Designing a minibinder against the mini-circle protein

The binder covers a surface made of an exposed loop and the helices beside it, where hydrophobic side chains lie among charged ones. The target is the mini-circle protein of Actinomycetes, possibly just one domain of it, and the binder has 71 residues. All structures and binding effects here are computed, and none comes from an experiment.

Target sequence: MSSNSTSSPAREWPAPAADDELRLLTDFLTFLRLTAVSKVEGLSFEQASAAPIPTSPVVTALGVLRHLTAVERWWLSIESGGVELPSLWGADADASWLLHDGDTVESVIAEYRAEWELSAKALAGLRPDDRTRGDHQDNGRTVRWVLAHLVQETGRHVGHLDLLRELADGTKGE

Starting binder: MTLTLEEYVAVYRLLKEAYRAGADDETMRALMRQAAERAREDDGGSPLARQLANFLRYQASKYPDFDELFR

The predicted pose of the binder on its target:
């Protein structure tokens, strides 16, 4: 009962009786996306860019959101939808986690939210058993596989955000 | 004017096709400059304009004076 909707949709669990596979997978993804944003909203830039794990300096709250944006771009727009957009991976393994000049907490969240709209357009008209349409060499996957993978990867990174948020200001919970 | 998804895709397609066709550095820089100017004309705030600007910065490793396109 604590949700106050002023500018964002309320975070809701997927319906327990849901029986449409595409809707169920995308509803779980949406739940995790909104959770990720809620864990970063309200942090100062210093808190959101802090790297409390010395051996993993790219693991910051903002770095997680940037990485999740790149993950969605690759798996949903490029791979599943075949949309001609650039990947956000960058030159090395850590590049998608890095902050850019001029980033703010608000701009990183806004870019992540904008990616959800691109993802929705890319998925329009696809069915779970469709093969991916991107032009890279791994086009043997199905849309259901890609969505299941994205749900698990987003969930894993939300777990990282849970801990990063708690370290920053003591906030706990899912 | 806010950058639309259709504009973003068109700019990326033009750059990608020129690059794959072996366009020389002068041509690529001119195309990237045009793209950067379009991103700056979006009142500096939209997420797609920021993403286009960041994509162009990622390509700067091939074009050492790329950062001047945003000055």
């Amino acid at each position: 009962m604590s949700s106050n909707s002023t500018s964002s949709p309320a975070r809701e669990w997927p319906a327990p009786a849901a029986d449409d596979e595409l809707r169920l997978l995308t509803d779980f993804l949406t739940f995790l996306r909104l959770t990720a944003v809620s864990k970063v909203e309200g942090l100062s830039f210093e808190q959101a860019s802090a790297a409390p794990i010395p051996t993993s300096p790219v693991v910051t709250a903002l770095g997680v959101l940037r990485h999740l944006t790149a993950v969605e771009r690759w798996w949903l727009s490029i791979e599943s939808g075949g949309v001609e957009l650039p990947s956000l991976w960058g030159a090395d393994a850590d590049a998608s986690w890095l902050l850019h000049d001029g980033d703010t907490v608000e701009s990183v969240i806004a870019e992540y939210r904008a990616e959800w709209e691109l993802s929705a357009k890319a998925l329009a008209g696809l069915r779970p058993d469709d093969r991916t349409r991107g032009d890279h060499q791994d086009n043997g996957r199905t849309v259901r596989w890609v969505l299941a993978h994205l749900v698990q990867e987003t969930g894993r990174h939300v777990g990282h955000l849970d801990l990063l948020r708690e370290l920053a200001d003591g906030t706990k919970g899912e | 004017m806010t950058l639309t998804l259709e504009e973003y895709v068109a700019v990326y397609r033009l750059l990608k096709e020129a690059y794959r066709a072996g366009a020389d550095d002068e041509t690529m820089r001119a195309l990237m400059r045009q793209a950067a100017e379009r991103a700056r004309e979006d009142d500096g705030g939209s997420p797609l304009a920021r993403q286009l600007a960041n994509f162009l910065r990622y390509q700067a490793s091939k074009y050492p004076d790329f950062d001047e396109l945003f000055r």

Each candidate is made from the best design so far, called the reference, and compared with it. Mutations are always in the binder, and the partners they touch belong to the target.

What comes of changing leucine 5 to glycine, arginine 20 to isoleucine and glutamine 51 to lysine? In the first helix, Leu5 rests on the target's Leu85 and Leu118, while Arg20 has no steady partner. Gln51, in the third helix, hydrogen-bonds to Arg73 and touches Glu111. Predicted binding is much weaker, with no reliable placement of the binder. Glycine may loosen the helix, and lysine may be repelled by Arg73.

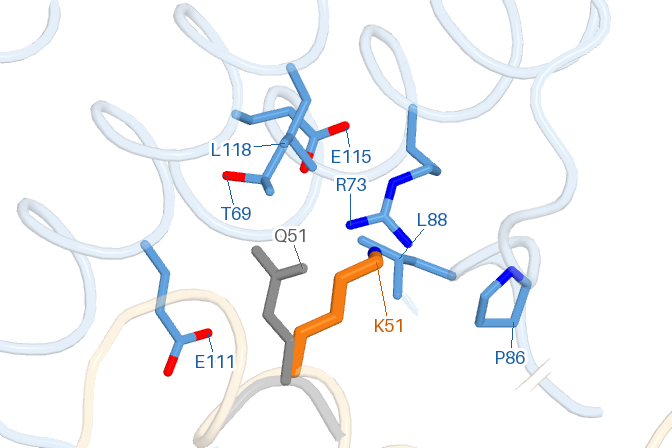
Glutamine 51 to lysine, overlaid on the reference pose near Arg73 and Glu111, with the old side chain gray, the new one orange and target residues blue. The close-ups each come from a single predicted structure, whose polar contacts are dashed; the text counts only contacts that most of the models share.

How about glutamate 6 to aspartate with phenylalanine 55 to tryptophan? Glu6 makes no lasting contact, and Phe55, in the third helix, lies against the target's Pro86. The pair is predicted to strengthen binding greatly and becomes the reference. Trp55 keeps Pro86, reaches Leu88 and hydrogen-bonds to the Ser87 backbone. Since Asp6 has no partner, the larger ring and its NH group are the likelier cause.

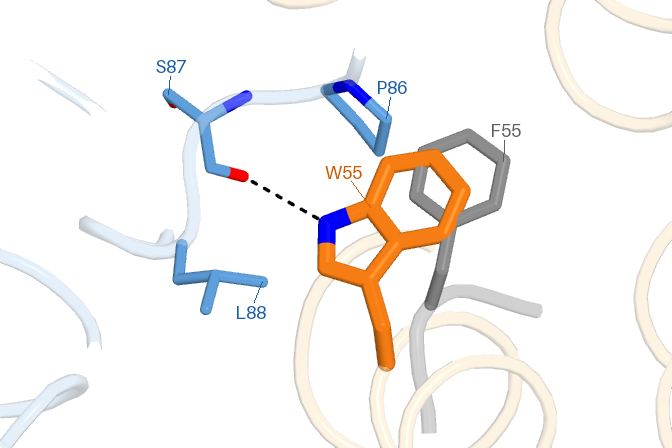
Phenylalanine 55 to tryptophan beside Pro86, Ser87 and Leu88.

What follows from lysine 16 to tyrosine, glutamine 51 to threonine and asparagine 54 to proline? Lys16 forms a salt bridge with the target's Glu84, Gln51 now hydrogen-bonds to Arg73 and Glu115, and Asn54 grazes His100, Asp103 and Glu111. This candidate scores far below the reference and has no dependable pose. Proline probably disrupts the third helix, while tyrosine lacks lysine's charge and threonine lacks glutamine's reach.

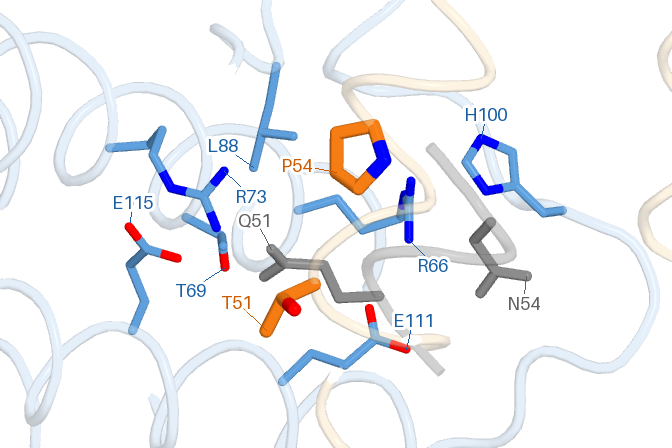
Glutamine 51 to threonine and asparagine 54 to proline, overlaid on the reference pose near Arg73, His100 and Glu115.

Where do tyrosine 12 to asparagine, arginine 50 to glutamate and proline 64 to leucine lead? Tyr12 covers the target's Glu84, Leu85 and Pro86, Arg50 lies along Ser107 and Glu111, and Pro64, in a loop, brushes Ala91. Binding is predicted to weaken sharply. Asn12 keeps Pro86 and hydrogen-bonds to the Glu84 backbone, and Leu64 settles against Ala91, but the binder's Arg13 and Lys16 lose contacts with Glu84. Glu50 hardly reaches Glu111, plausibly through charge repulsion.

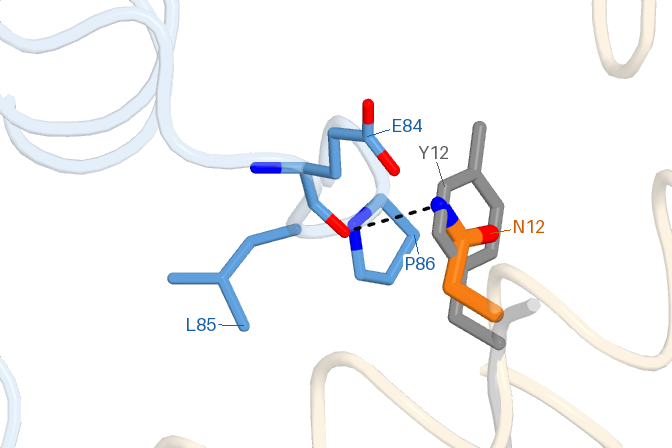
Tyrosine 12 to asparagine beside Glu84, Leu85 and Pro86.

And tyrosine 12 to valine with arginine 50 to phenylalanine? The old residues span the target's Glu84 to Pro86 and touch Ser107 and Glu111, respectively. Predicted binding is far weaker, and the placement is uncertain. Valine may be too small to cover the loop, and phenylalanine offers Glu111 no opposite charge.

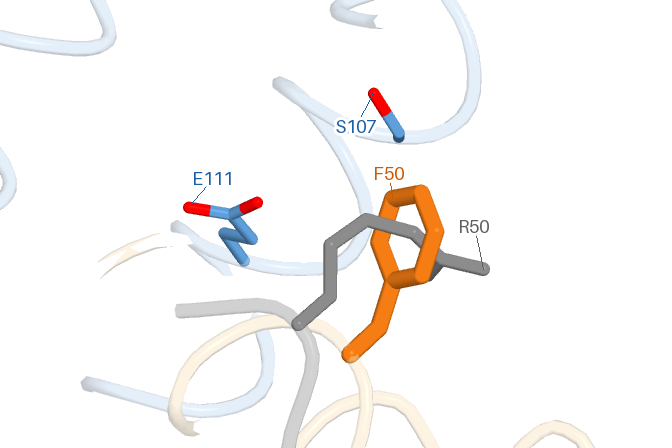
Arginine 50 to phenylalanine near Ser107 and Glu111.

What happens with leucine 5 to glutamate, proline 47 to valine and asparagine 54 to aspartate? Leu5 touches the target's Leu85 and Leu118, Pro47 in the third helix meets Ala110, Glu111 and Ala114, and Asn54 only skims the His100 region. The candidate scores above the reference and replaces it. Glu5 retains Leu118 and forms a salt bridge with Lys121, Asp54 hydrogen-bonds to His100, and Val47 keeps proline's partners. The two acids seem to suit their neighbors, though neither is tested alone.

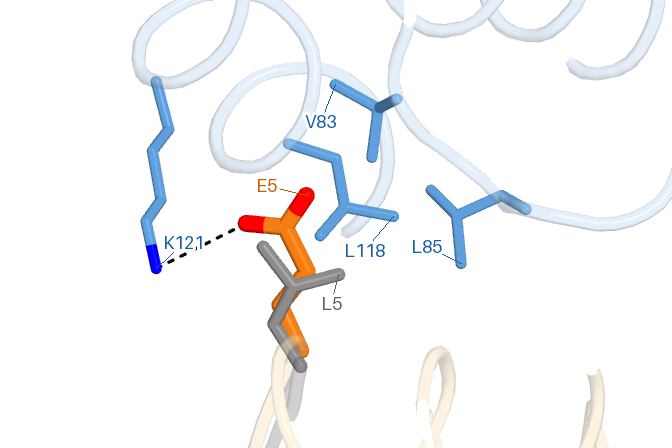
Leucine 5 to glutamate near Leu85, Leu118 and Lys121.

How do glutamate 5 to arginine, valine 9 to alanine and leucine 48 to proline fare? Glu5 pairs with the target's Lys121, Val9 touches Glu84 and Leu85, and Leu48 meets Leu118. They are predicted to weaken binding greatly. The binder takes a different pose, with Arg5 at Asp135, Ala9 at Asp138 and Pro48 at Glu84. Reversed charge and lost hydrophobic contact could both disfavor the original site.

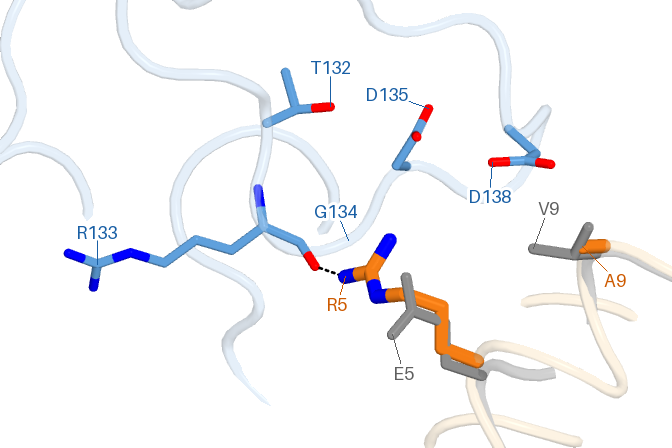
Glutamate 5 to arginine and valine 9 to alanine near Asp135 and Asp138, with the old binder overlaid on the new pose.

What of glutamine 51 to leucine with tyrosine 58 to histidine? Gln51 hydrogen-bonds to the target's Arg73, while Tyr58, further along the third helix, leans on His100 and bonds to the Asp101 backbone. The candidate scores far below the reference, without a trustworthy pose. Leucine's side chain cannot hydrogen-bond, and histidine may fall short of Asp101.

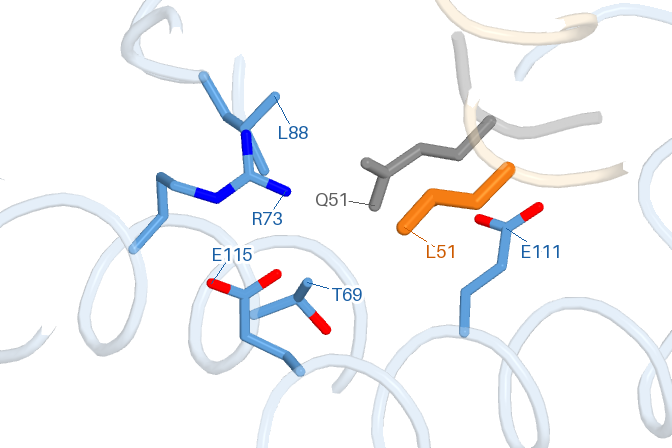
Glutamine 51 to leucine near Arg73, Glu111 and Glu115.

What do tryptophan 55 to phenylalanine and tyrosine 58 to glutamate do? Trp55 holds the target's Pro86 and Ser87, and Tyr58 holds His100 and Asp101. Predicted binding is much weaker. Phe55 keeps only Pro86, Glu58 scarcely meets His100, and the binder's Asp54 loses its hydrogen bond there. Both old rings offer a hydrogen-bond donor to the target's backbone, which may be what is missed.

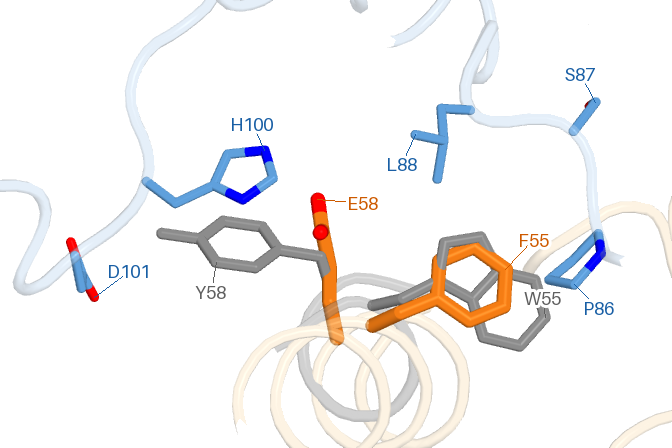
Tryptophan 55 to phenylalanine and tyrosine 58 to glutamate near Pro86, Ser87, His100 and Asp101.

How about tyrosine 8 to valine with lysine 16 to tyrosine? Tyr8 lies over the target's Leu85 and Pro86, and Lys16 pairs with Glu84. The candidate scores well below the reference, by a large margin. Val8 keeps both partners, but Tyr16 has none, and the binder's Tyr12 loses Glu84 and Leu85. The first helix appears to need bulk and positive charge along this loop.

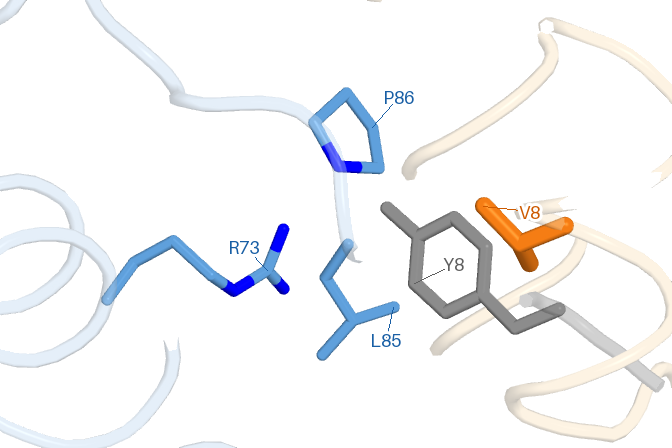
Tyrosine 8 to valine near Arg73, Leu85 and Pro86.

What results from valine 47 to proline, aspartate 54 to asparagine and tryptophan 55 to phenylalanine? Val47 touches the target's Ala110, Glu111 and Ala114, Asp54 hydrogen-bonds to His100, and Trp55 to the Ser87 backbone. Restoring these starting residues is predicted to weaken binding. Pro47 keeps the same partners, and Asn54 and Phe55 still touch the target, but both hydrogen bonds vanish, which likely accounts for the decline.

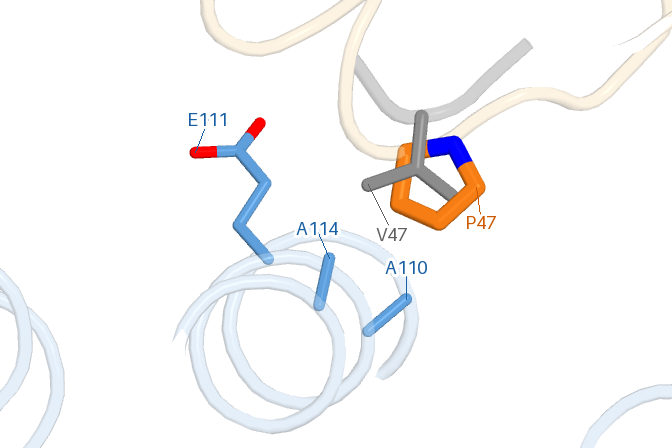
Valine 47 to proline beside Ala110, Glu111 and Ala114.

And tyrosine 8 to methionine with valine 9 to leucine? Between them, Tyr8 and Val9 cover the target's Glu84, Leu85 and Pro86. Predicted binding is far weaker. Met8 finds no steady partner, and Leu9 keeps only Leu85, suggesting that shape matters here as well as hydrophobicity.

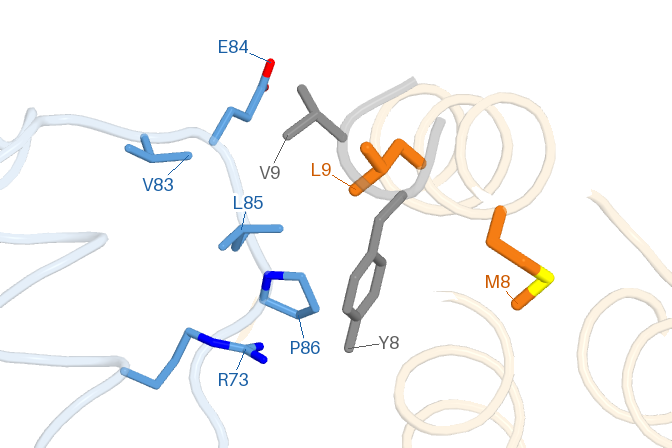
Tyrosine 8 to methionine and valine 9 to leucine near Glu84, Leu85 and Pro86.

Where do valine 9 to phenylalanine, lysine 16 to serine and tryptophan 55 to glycine leave the design? All three old residues engage the target's loop from Glu84 to Ser87. The mutations are predicted to weaken binding severely, and no pose is convincing. The salt-bridging charge and the large ring go together, and phenylalanine may crowd Leu85.

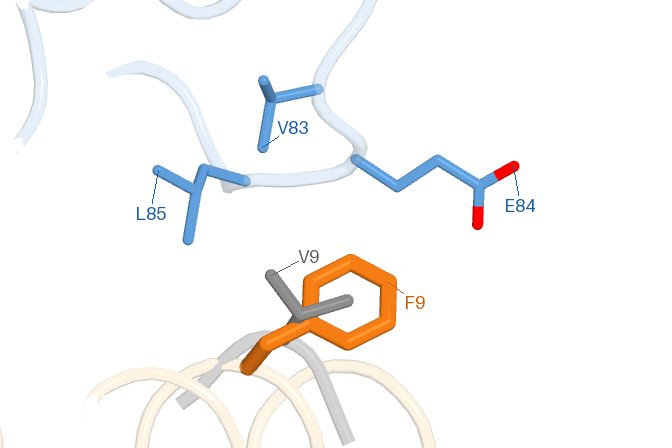
Valine 9 to phenylalanine near Val83, Glu84 and Leu85.

What about arginine 38 to glutamate with valine 47 to proline? Arg38, in the second helix, has no steady partner, while Val47 meets the target's Ala110, Glu111 and Ala114. Predicted binding is stronger, and this becomes the reference. Glu38 also stays clear of the target, Pro47 keeps Ala110 and Glu111, and the binder's Leu48 picks up Ala114. These contacts explain little, though proline may suit the start of the helix.

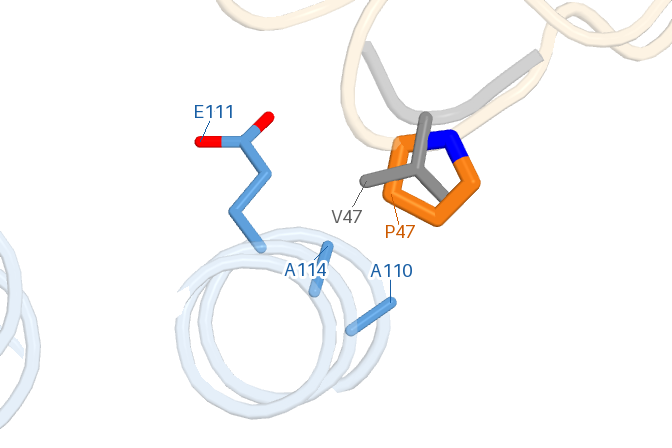
Valine 47 to proline next to Ala110, Glu111 and Ala114.

How do methionine 32 to isoleucine and aspartate 54 to arginine compare? Met32, in the second helix, makes no regular contact, while Asp54 now has a salt bridge with the target's Arg66 besides its bond to His100. The candidate scores far below the reference. Arg54 pairs with Asp103 and Glu111 but sits near the like charge of Arg66. That repulsion may explain why the pose shifts and the binder's Glu5 loses Leu118 and Lys121.

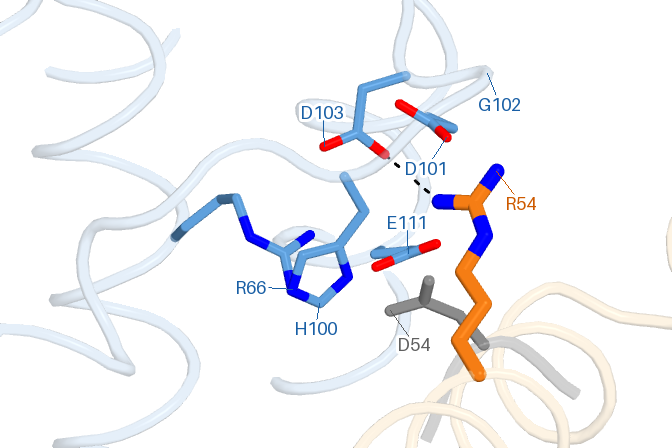
Aspartate 54 to arginine among Arg66, His100, Asp103 and Glu111.

What comes of valine 11 to leucine, aspartate 54 to arginine and phenylalanine 66 to alanine? The binder's Val11 and Phe66, in the first and fourth helices, lack steady partners, while Asp54 engages the target's Arg66 and His100. Predicted binding is much weaker. Arg54 again gains Asp103 and Glu111 while facing Arg66, and the binder's Val9, Tyr58 and Tyr63 lose contacts. The repeat points toward Arg54, although shrinking Phe66 could also unsettle the fold.

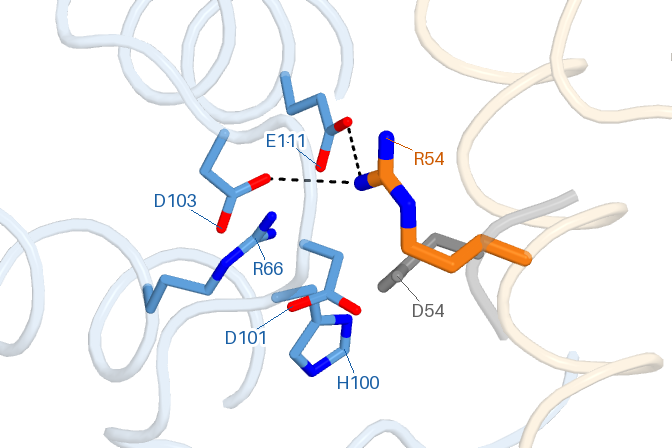
Aspartate 54 to arginine near Arg66, His100, Asp103 and Glu111.

The best design overall is the candidate that introduces Glu38 and restores Pro47, also carrying Glu5, Asp6, Asp54 and Trp55. Its predicted binding is far stronger than the starting binder's, and its interface is modelled with confidence.

Final binder: MTLTEDEYVAVYRLLKEAYRAGADDETMRALMRQAAEEAREDDGGSPLARQLADWLRYQASKYPDFDELFR

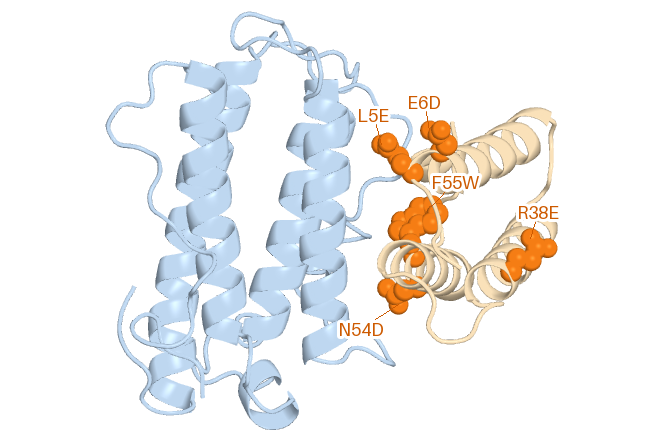
The whole final complex, with the target pale blue, the binder pale orange and side chains that differ from the start as orange spheres.

What does this target want from a binder? Along its Glu84 to Pro86 stretch, the predictions favor aromatic Tyr8 and Tyr12, compact Val9, and positive Arg13 and Lys16, with acidic Glu5 facing the target's Lys121. In the third helix they favor Pro47 and Leu48 against the target's Ala110, Ala114 and Leu118, positive Arg50 by Glu111, polar Gln51 by Arg73, and acidic Asp54 by Arg66 and His100. Large rings complete the interface, with Trp55 bonding to the Ser87 backbone and Tyr58 resting on His100.

The predictions disfavor shrinking those rings, removing the charge at binder position 16, reversing charges at 5, 50 or 54, and putting glycine or proline within the contacting helices. Because every candidate combines mutations, each single-residue preference remains an inference.